The target is a nucleotidyltransferase from Bacillaceae.

Target sequence: MIIPKNVNDQIVEISQKSPCIKKVVLFGSRAYGDNKERSDIDLAVFAPEISQREWAKFIELIDESLETLLKIDLVLWETAPEKLKEEIKKCHYVLYEK

Starting antibody Fv, numbered sequentially along each chain: VH: QVQLQESGPGLVKPSETLSLTCTVSGGSINDYRYSWGWIRQPPGKGLEWIGSIDPLGNTRYNPSLKSRVTISVDTSKNQFSLKMNSMTAADTAVYYCARAHYGGFGFDSDGGGNYFDYWGQGTLVTVSS VL: QSALTQPPSVSGAPGQRVAISCTGSSAITDSDNTFHWYQQLPRTAPKLLIYGNSNRPSGVPDRFSGSQSGTSASLVITGLQPEDEADYFCQSGHFLSSPHVFGTGTKVTVL

Predicted structure:
């Protein structure tokens, strides 16, 4: 499994409860399929109308709620560098789409 | 070789729900490199992607159809299914199931992604009273 | 627009070259995305012909070639054969909206 099923389901649940979140995608080694068991979970989040405060709350919810020891790295799509956006578009796995 | 076979009724009454199943053989529906899609083609017309499901159970839908489409997977039967509510005459089409290759899951990365490499034979669904 | 634009038909004599355009926009497909092509023989399912802009699956003759420029793509058939008479569909998508957008389709007629 690219990521644990329970972690996927928790990410989906949190995203559904967060009205500003439009899409969440997995990228990085886990999306390429060359990850190790303890590799970070890299997520890009699409939320064009999210405020800085709402974004910080979403990060906090993910950090507090996910039942995993894996590090979750979150990137807001709207502020990501263009080179990173190009890499994400090449290789990603869609976990949530509103 | 992977083979896909659609099954379900060929005739649906207006306002009723279409239910189709795709049986996958020669490969596992749980293979994380692939997603499983439904595509339709009205007679004499072009192809329209309806939606797709991946092994984690995450779905994506054509925005124009999303409000009335549900795709699900049954891993124990190696099958995935389509339900489409509120059928009208405009939904008369040949319905295909197909396997999509995820972009970037190929280790050589030369193929891009999201292309449908294996298709079922298609099943005609007519919406008529 | 929810589809990539293709000419409705093209024709050529056996041995000739035909080209099929597939025209998108930034609303329909990303300029750095890839295009795929499908051949549909009469009364059959579509079959993958070209993937990732220019790659041919095993069994597809080298007279079929594809290319991409921005939000547009082209399929070229050289040495046209009678068995090439079919419908041809391009496909791409937009990362943020619909991952699968098909073209309107082109019927190739061999004269």
């Amino acid at each position: 499994m690219i990521i644990p099923k329970n972690v996927n389901d928790q990410i989906v649940e949190i995203s559904q409860k967060s009205p500003c979140i439009k899409k969440v995608v997995l990228f990085g080694s886990r999306a390429y399929g060359d990850n190790k068991e303890r590799s970070d979970i890299d997520l890009a989040v699409f939320a064009p109308e999210i405020s800085q405060r709402e974004w910080a709350k979403f990060i906090e919810l993910i950090d507090e709620s996910l039942e995993t020891l894996l590090k979750i790295d979150l990137v807001l799509w709207e502020t990501a560098p263009e080179k990173l956006k190009e890499e994400i578009k090449k290789c990603h796995y869609v976990l949530y789409e509103k | 070789q992977v083979q896909l076979q659609e099954s379900g009724p060929g005739l649906v009454k207006p306002s009723e729900t279409l239910s189709l199943t795709c049986t996958v053989s020669g490969g596992s529906i749980n293979d994380y490199r692939y997603s499983w899609g439904w595509i339709r083609q009205p007679p004499g017309k072009g192809l329209e992607w309806i939606g797709s499901i991946d092994p984690l159970g995450n779905t994506r839908y054509n925005p124009s159809l999303k409000s009335r489409v549900t795709i699900s997977v049954d891993t124990s039967k190696n099958q995935f299914s389509l339900k489409m509510n509120s059928m009208t005459a405009a939904d008369t089409a040949v319905y295909y199931c197909a396997r999509a290759h995820y972009g970037g899951f190929g280790f050589d990365s030369d193929g891009g992604g999201n292309y449908f490499d294996y298709w079922g034979q298609g099943t005609l669904v007519t919406v008529s009273s | 627009q929810s589809a990539l634009t293709q000419p409705p038909s093209v024709s050529g004599a056996p041995g000739q070259r035909v080209a099929i355009s597939c025209t998108g926009s930034s609303a329909i497909t990303d300029s750095d995305n890839t295009f795929h092509w499908y051949q549909q023989l009469p009364r059959t399912a579509p079959k993958l012909l070209i993937y990732g802009n220019s790659n041919r699956p095993s069994g597809v003759p080298d007279r079929f070639s594809g290319s991409q420029s921005g939000t547009s793509a082209s399929l070229v058939i050289t040495g046209l054969q009678p068995e090439d008479e079919a419908d041809y569909f391009c496909q791409s998508g937009h990362f943020l909206s619909s991952p699968h957008v098909f073209g309107t389709g082109t019927k190739v007629t061999v004269l």

All structures and effects here are computed, not measured, and come from comparing predicted interfaces.

## Mutant 1: VH 56

The mutation is L to F at position 56 of VH, in CDR-H2, and the predicted effect is strongly negative. The leucine lies against target M1 and N8, and its backbone hydrogen-bonds to target K5. With phenylalanine, the model cannot place the antibody reliably. A rigid ring may be too bulky for this spot beside the target's N-terminus.

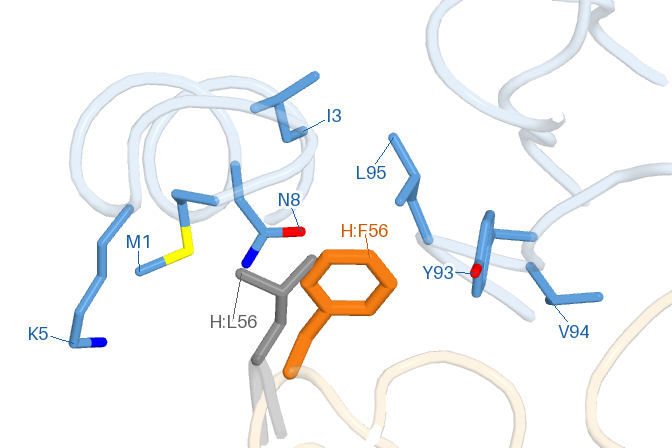
VH L to F at position 56 near target M1, K5 and N8, with the old side chain gray, the new one orange and target residues blue. Here and below, any dashes link polar atoms that lie close in one sampled model; some don't hold up in repeat predictions, and the text doesn't count them.

## Mutant 2: VL 96

Changing L to S at position 96 of VL makes the antibody much less likely to bind, by the model. This CDR-L3 leucine rests on F46, in a target strand, and the serine mutant has no dependable binding pose. Serine is probably too short to cover the aromatic ring.

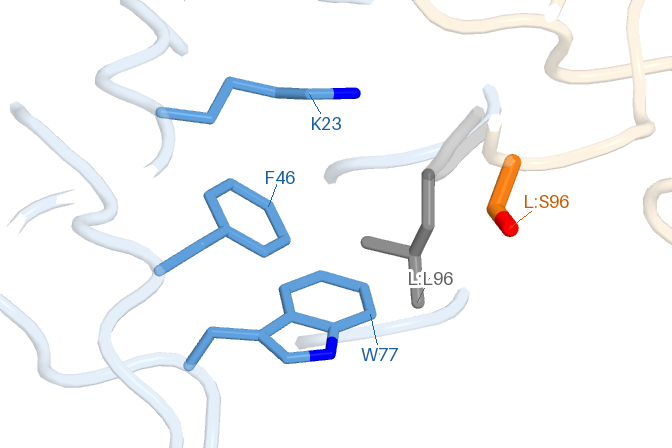
VL L to S at position 96, overlaid on the earlier pose, with target K23, F46 and W77.

## Mutant 3: VH 55 and 56, VL 96

VH takes P to L at position 55 and L to Y at position 56, while VL takes L to Y at position 96. The modelled interface deteriorates sharply, leaving no trustworthy pose. The proline only grazes target Y93, but it may shape CDR-H2. Both leucines give way to larger rings at sites already shown to be sensitive. No single mutation can be blamed.

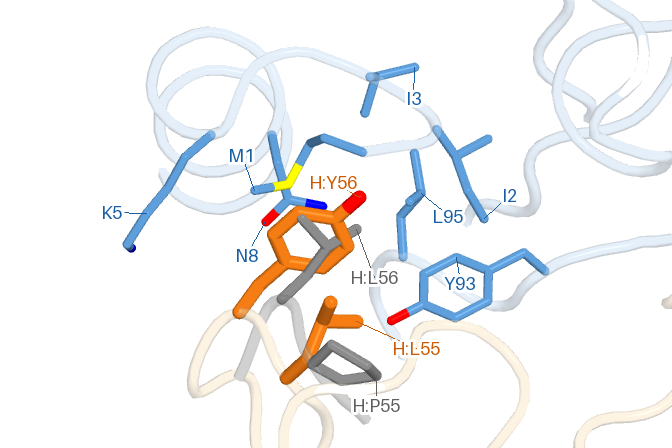
VH P to L at position 55 and L to Y at position 56, with target M1, K5, N8 and Y93.

## Mutant 4: VH 56, 60 and 104

This mutant combines L to Y at position 56, R to M at position 60 and G to L at position 104, all in VH. The predicted effect is heavily negative, and the docking becomes uncertain. Methionine cannot keep the arginine's salt bridge to target E97, and leucine adds bulk where glycine skims target K90 and C91. The ring at 56 is a reasonable suspect, since phenylalanine alone is so damaging there.

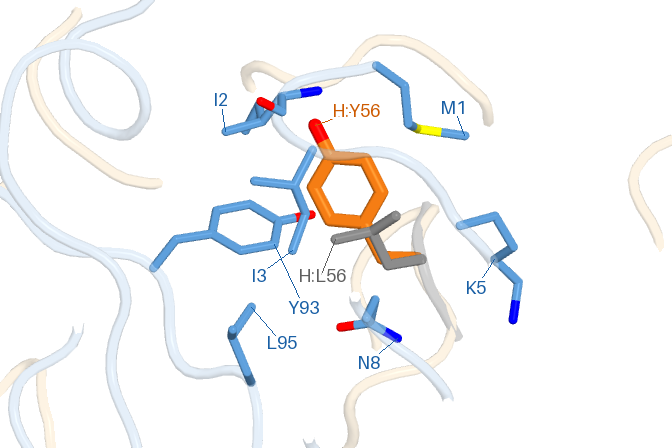
VH L to Y at position 56, superimposed on the earlier pose, near target M1, K5 and N8.

## Mutant 5: VH 32, 54 and 102

The VH mutations are Y to L at position 32, D to N at position 54 and Y to H at position 102. The modelled interface improves greatly, and this mutant becomes the current lead.

In CDR-H1, L32 keeps the tyrosine's contact with target I2 and adds a backbone hydrogen bond to target Y93. In CDR-H2, N54 trades the aspartate's contacts with Y93 for a hydrogen bond to the backbone of target V94. In CDR-H3, H102 still lies against Y93 and now bonds to the backbone of target H92. VH L56 loses its contacts with target K5 and N8.

Amide and imidazole side chains are good partners for exposed backbone, so a better grip along this target strand may explain the gain. The credit belongs to the set.

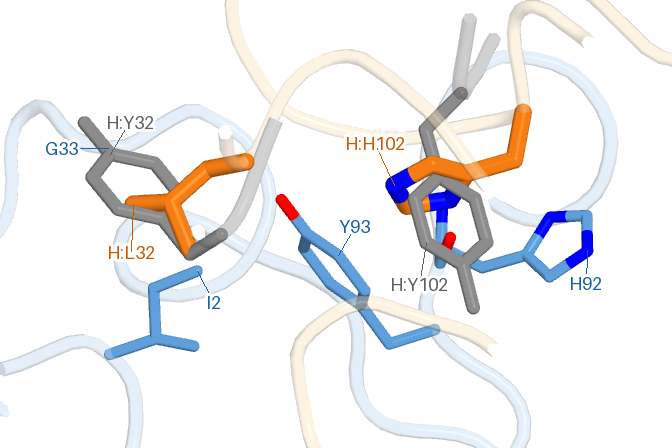
VH Y to L at position 32 and Y to H at position 102, with target I2, H92 and Y93.

## Mutant 6: VH 110

With D to G at position 110 of VH, the antibody is less likely to bind than the current lead, by the model. The CDR-H3 aspartate has no consistent target contact, and glycine merely brushes target K90, so the contacts do not explain the loss. Extra loop flexibility, or less negative charge near the target's lysines, could contribute.

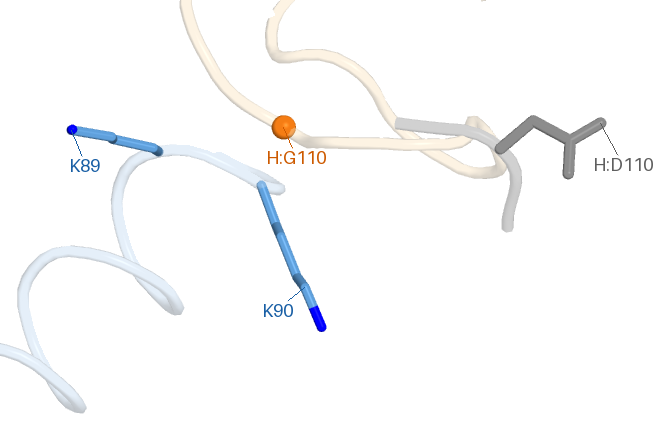
VH D to G at position 110, with the old binder overlaid on the new pose, near target K89 and K90.

## Mutant 7: VL 31

The predicted effect of S to D at position 31 of VL is neutral. The CDR-L1 serine makes no lasting contact, whereas aspartate forms a salt bridge with target K89, and VL L96 gains a backbone hydrogen bond to target K23. VL D32 already pairs with K89 in the current lead, so another acid may be redundant. The mutation is not kept.

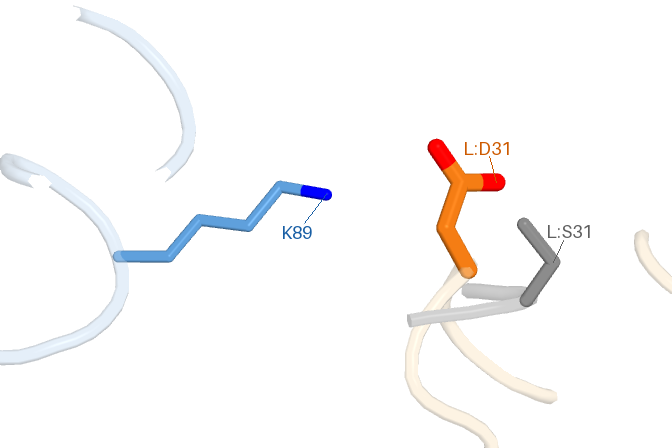
VL S to D at position 31, beside target K89.

## Mutant 8: VH 55 and 107, VL 95

Here P to L at position 55 and F to V at position 107 of VH accompany F to Y at position 95 of VL. Binding becomes far less likely, by the model, which finds no convincing pose. In the current lead, VH P55 sits on target Y93, and VH F107 hardly reaches target K90. VL F95 nestles among target F46, W77, K89 and H92, where an added hydroxyl might fit poorly. Losing the proline could matter as well.

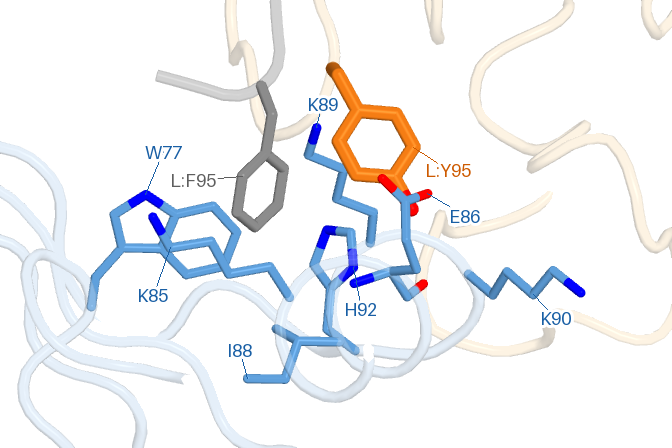
VL F to Y at position 95, overlaid on the earlier pose, with target W77, I88, K89 and H92.

## Mutant 9: VH 104

After G to Y at position 104 of VH, the modelled interface deteriorates. Glycine lies lightly against target A31, C91 and H92, while tyrosine leans on target K90 instead. The new contact brings no net benefit, perhaps because a large ring keeps CDR-H3 from settling close to the surface.

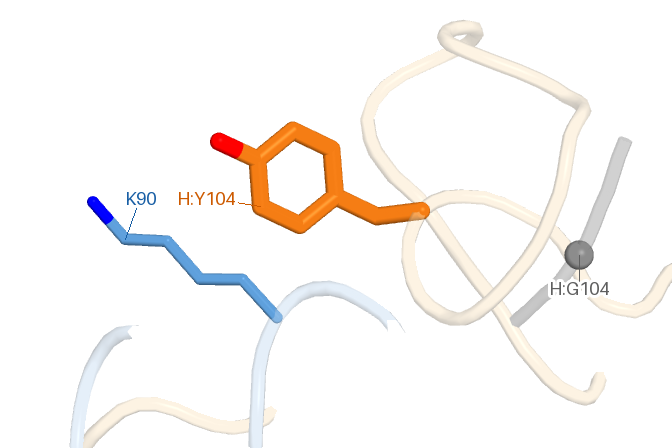
VH G to Y at position 104, with the old binder superimposed on the new pose, beside target K90.

## Mutant 10: VH 60 and 104, VL 96

VH receives R to E at position 60 and G to A at position 104, and VL receives L to Q at position 96. The modelled interface is essentially unchanged, so the current lead stays.

VH E60 still touches target V94, but swaps a salt bridge with target E97 for a like-charge encounter. It also removes the arginine's positive charge from beside target K23. VH A104 contacts target C91, and VH N58 gains a hydrogen bond to the V94 backbone. VL Q96 covers target F46 and W77 as leucine does, suggesting that reach matters more there than strict hydrophobicity. Gains and losses may be cancelling.

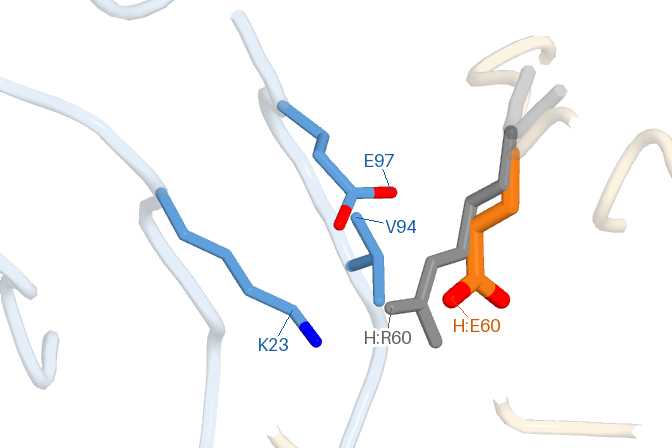
VH R to E at position 60, with target K23, V94 and E97.

## Mutant 11: VH 58

For N to L at position 58 of VH, the predicted effect is severely negative. The CDR-H2 asparagine hydrogen-bonds to N8, in a target helix, and rests on target L95. Leucine cannot make that bond and yields no reliable complex. Its branched, nonpolar side chain may crowd the space between helix and strand.

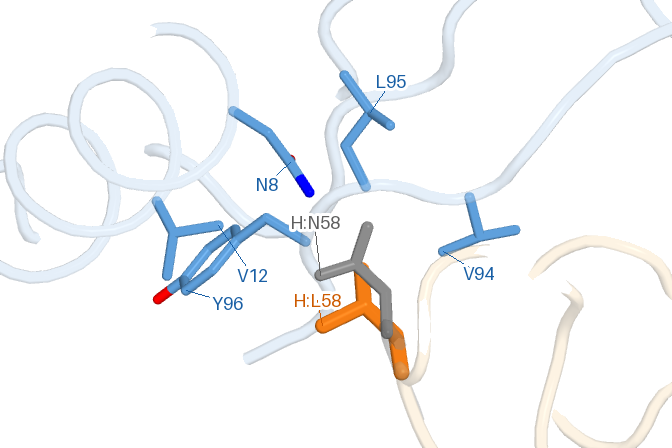
VH N to L at position 58, with target N8, V12, V94 and L95.

## Mutant 12: VH 54 and 104, VL 95

This mutant carries N to D at position 54 and G to K at position 104 of VH, plus F to L at position 95 of VL. It is much less likely to bind, by the model, and its pose is unresolved. Aspartate lacks the amide donor that may hold the target V94 backbone, though the starting design docks with it. Lysine brings length and positive charge near target K90, and leucine would fill less of the aromatic pocket around target F46 and W77. Their effects cannot be separated.

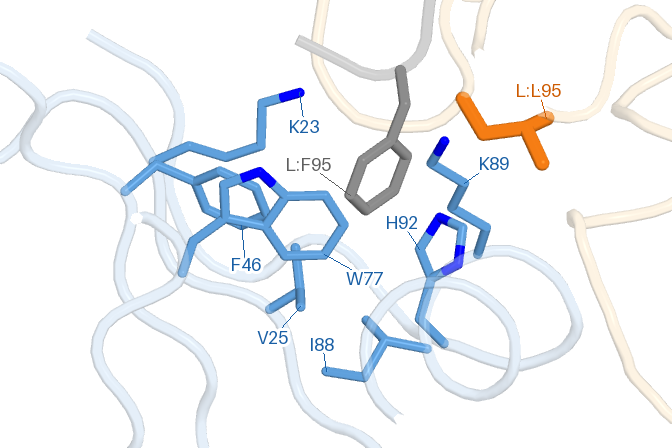
VL F to L at position 95, overlaid on the earlier pose, among target F46, W77, K89 and H92.

## Mutant 13: VH 104, VL 32 and 95

G to S at position 104 of VH joins two VL mutations, D to L at position 32 and F to T at position 95. The modelled interface deteriorates drastically, with no credible docking. VL gives up both an acid paired with target K89 and the ring that lies against that lysine and target F46, W77 and H92. These losses seem likelier causes than the small serine, but none is tested alone.

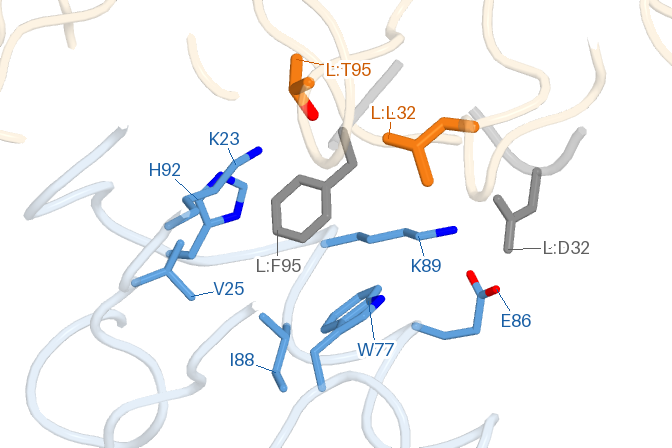
VL D to L at position 32 and F to T at position 95, superimposed on the earlier pose, with target W77, K89 and H92.

## Mutant 14: VH 32, 55 and 107

With L to Y at position 32, P to D at position 55 and F to Y at position 107, all in VH, the antibody is about as likely to bind, by the model. VH Y32 touches target I2 and G33 but lacks the leucine's backbone bond to target Y93. VH D55 and N54 now hydrogen-bond to Y93, and VH Y107 rests on target K90. VH L56 regains its bond to target K5, while VH H102 loses its bond to target H92.

The contacts appear to trade evenly, and neither L32 nor P55 is indispensable in this combination. The current lead is retained.

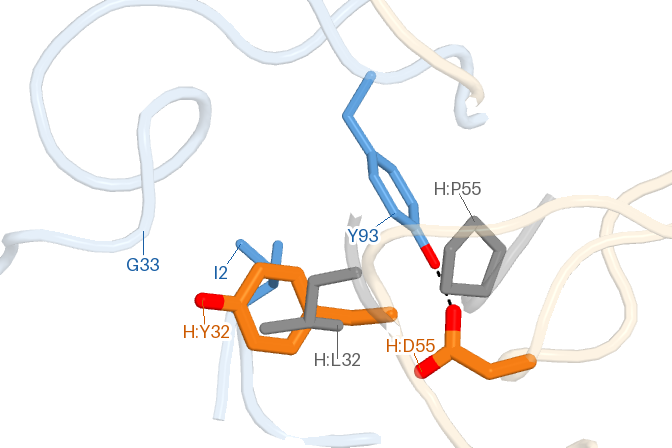
VH L to Y at position 32 and P to D at position 55, with target I2, G33 and Y93.

## Mutant 15: VH 105

Changing F to Y at position 105 of VH has no appreciable predicted effect. Phenylalanine contacts target G33. Tyrosine also reaches target Y32 and Y93, and its backbone hydrogen-bonds to target A31 and Y93. However, VH H102 again loses its bond to the target H92 backbone, which may offset those additions. The mutation is not carried forward.

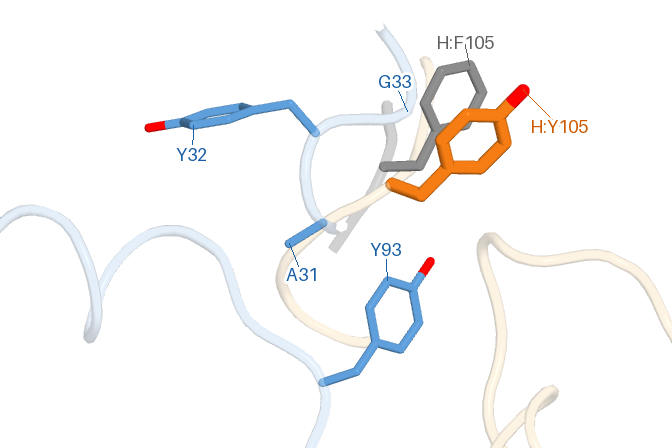
VH F to Y at position 105, with target A31, Y32, G33 and Y93.

## Mutant 16: VH 58

The mutation is N to G at position 58 of VH. The modelled interface improves markedly, making this the current lead. Glycine gives up the asparagine's hydrogen bond to target N8 and only skims target V94 and L95. Nearby VH L56 takes over, bonding to N8 through its backbone and settling against L95. Removing the side chain probably lets CDR-H2 bend or approach more closely, which would also account for the poor result with leucine.

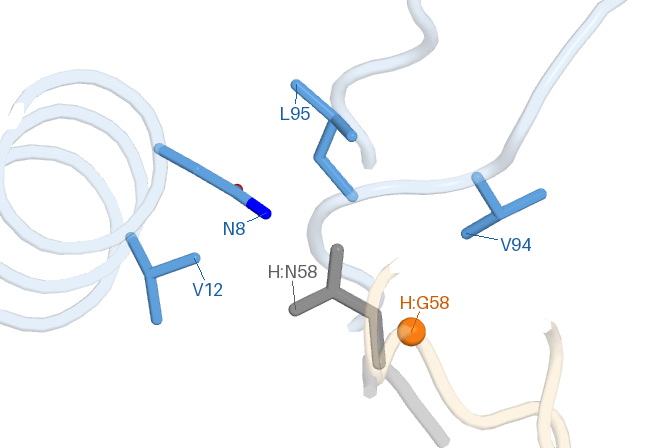
VH N to G at position 58, with target N8, V94 and L95.

## What the predictions favor

Mutant 16 is the best design overall, with a confidently modelled interface and a much better prediction than the start. It carries Y to L at position 32, D to N at position 54, Y to H at position 102 and N to G at position 58, all in VH.

Final sequence: VH: QVQLQESGPGLVKPSETLSLTCTVSGGSINDLRYSWGWIRQPPGKGLEWIGSINPLGGTRYNPSLKSRVTISVDTSKNQFSLKMNSMTAADTAVYYCARAHHGGFGFDSDGGGNYFDYWGQGTLVTVSS VL: QSALTQPPSVSGAPGQRVAISCTGSSAITDSDNTFHWYQQLPRTAPKLLIYGNSNRPSGVPDRFSGSQSGTSASLVITGLQPEDEADYFCQSGHFLSSPHVFGTGTKVTVL

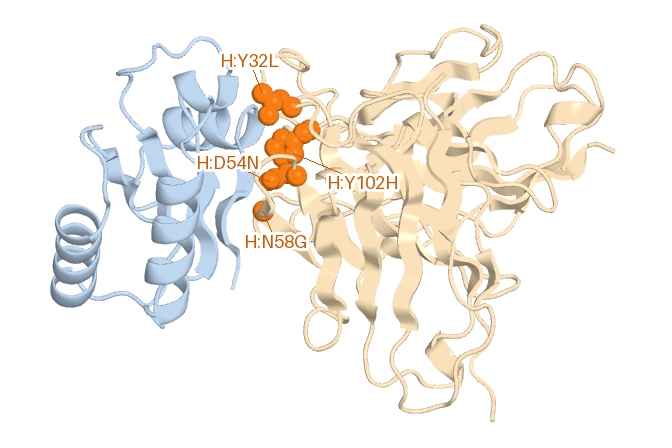
The final complex, with the target pale blue, the binder pale orange and side chains that differ from the start as orange spheres.

On VH, the predictions favor compact residues gathered around target Y93. N54 and H102 bond to the target backbone at V94 and H92, and L32 covers target I2, though these mutations gain only as a tested group. Leucine at VH 56 fits among target I2, I3, Y93 and L95, with glycine preferred at VH 58. Small residues suit VH 104, and either phenylalanine or tyrosine serves at VH 105.

On VL, they favor phenylalanine at 95 in the pocket formed by target F46, W77, K89 and H92, although every replacement comes with other mutations. VL 96 appears to need leucine-like reach toward target F46. VL D30 and D32 pair with target K89 in the final model, and an added acid at VL 31 gives no benefit on the earlier lead.

The clearest things to avoid are an aromatic ring at VH 56, leucine at VH 58, tyrosine at VH 104, glycine at VH 110 and serine at VL 96. Overall, the predictions favor a close fit to the target's backbone over added bulk or extra salt bridges.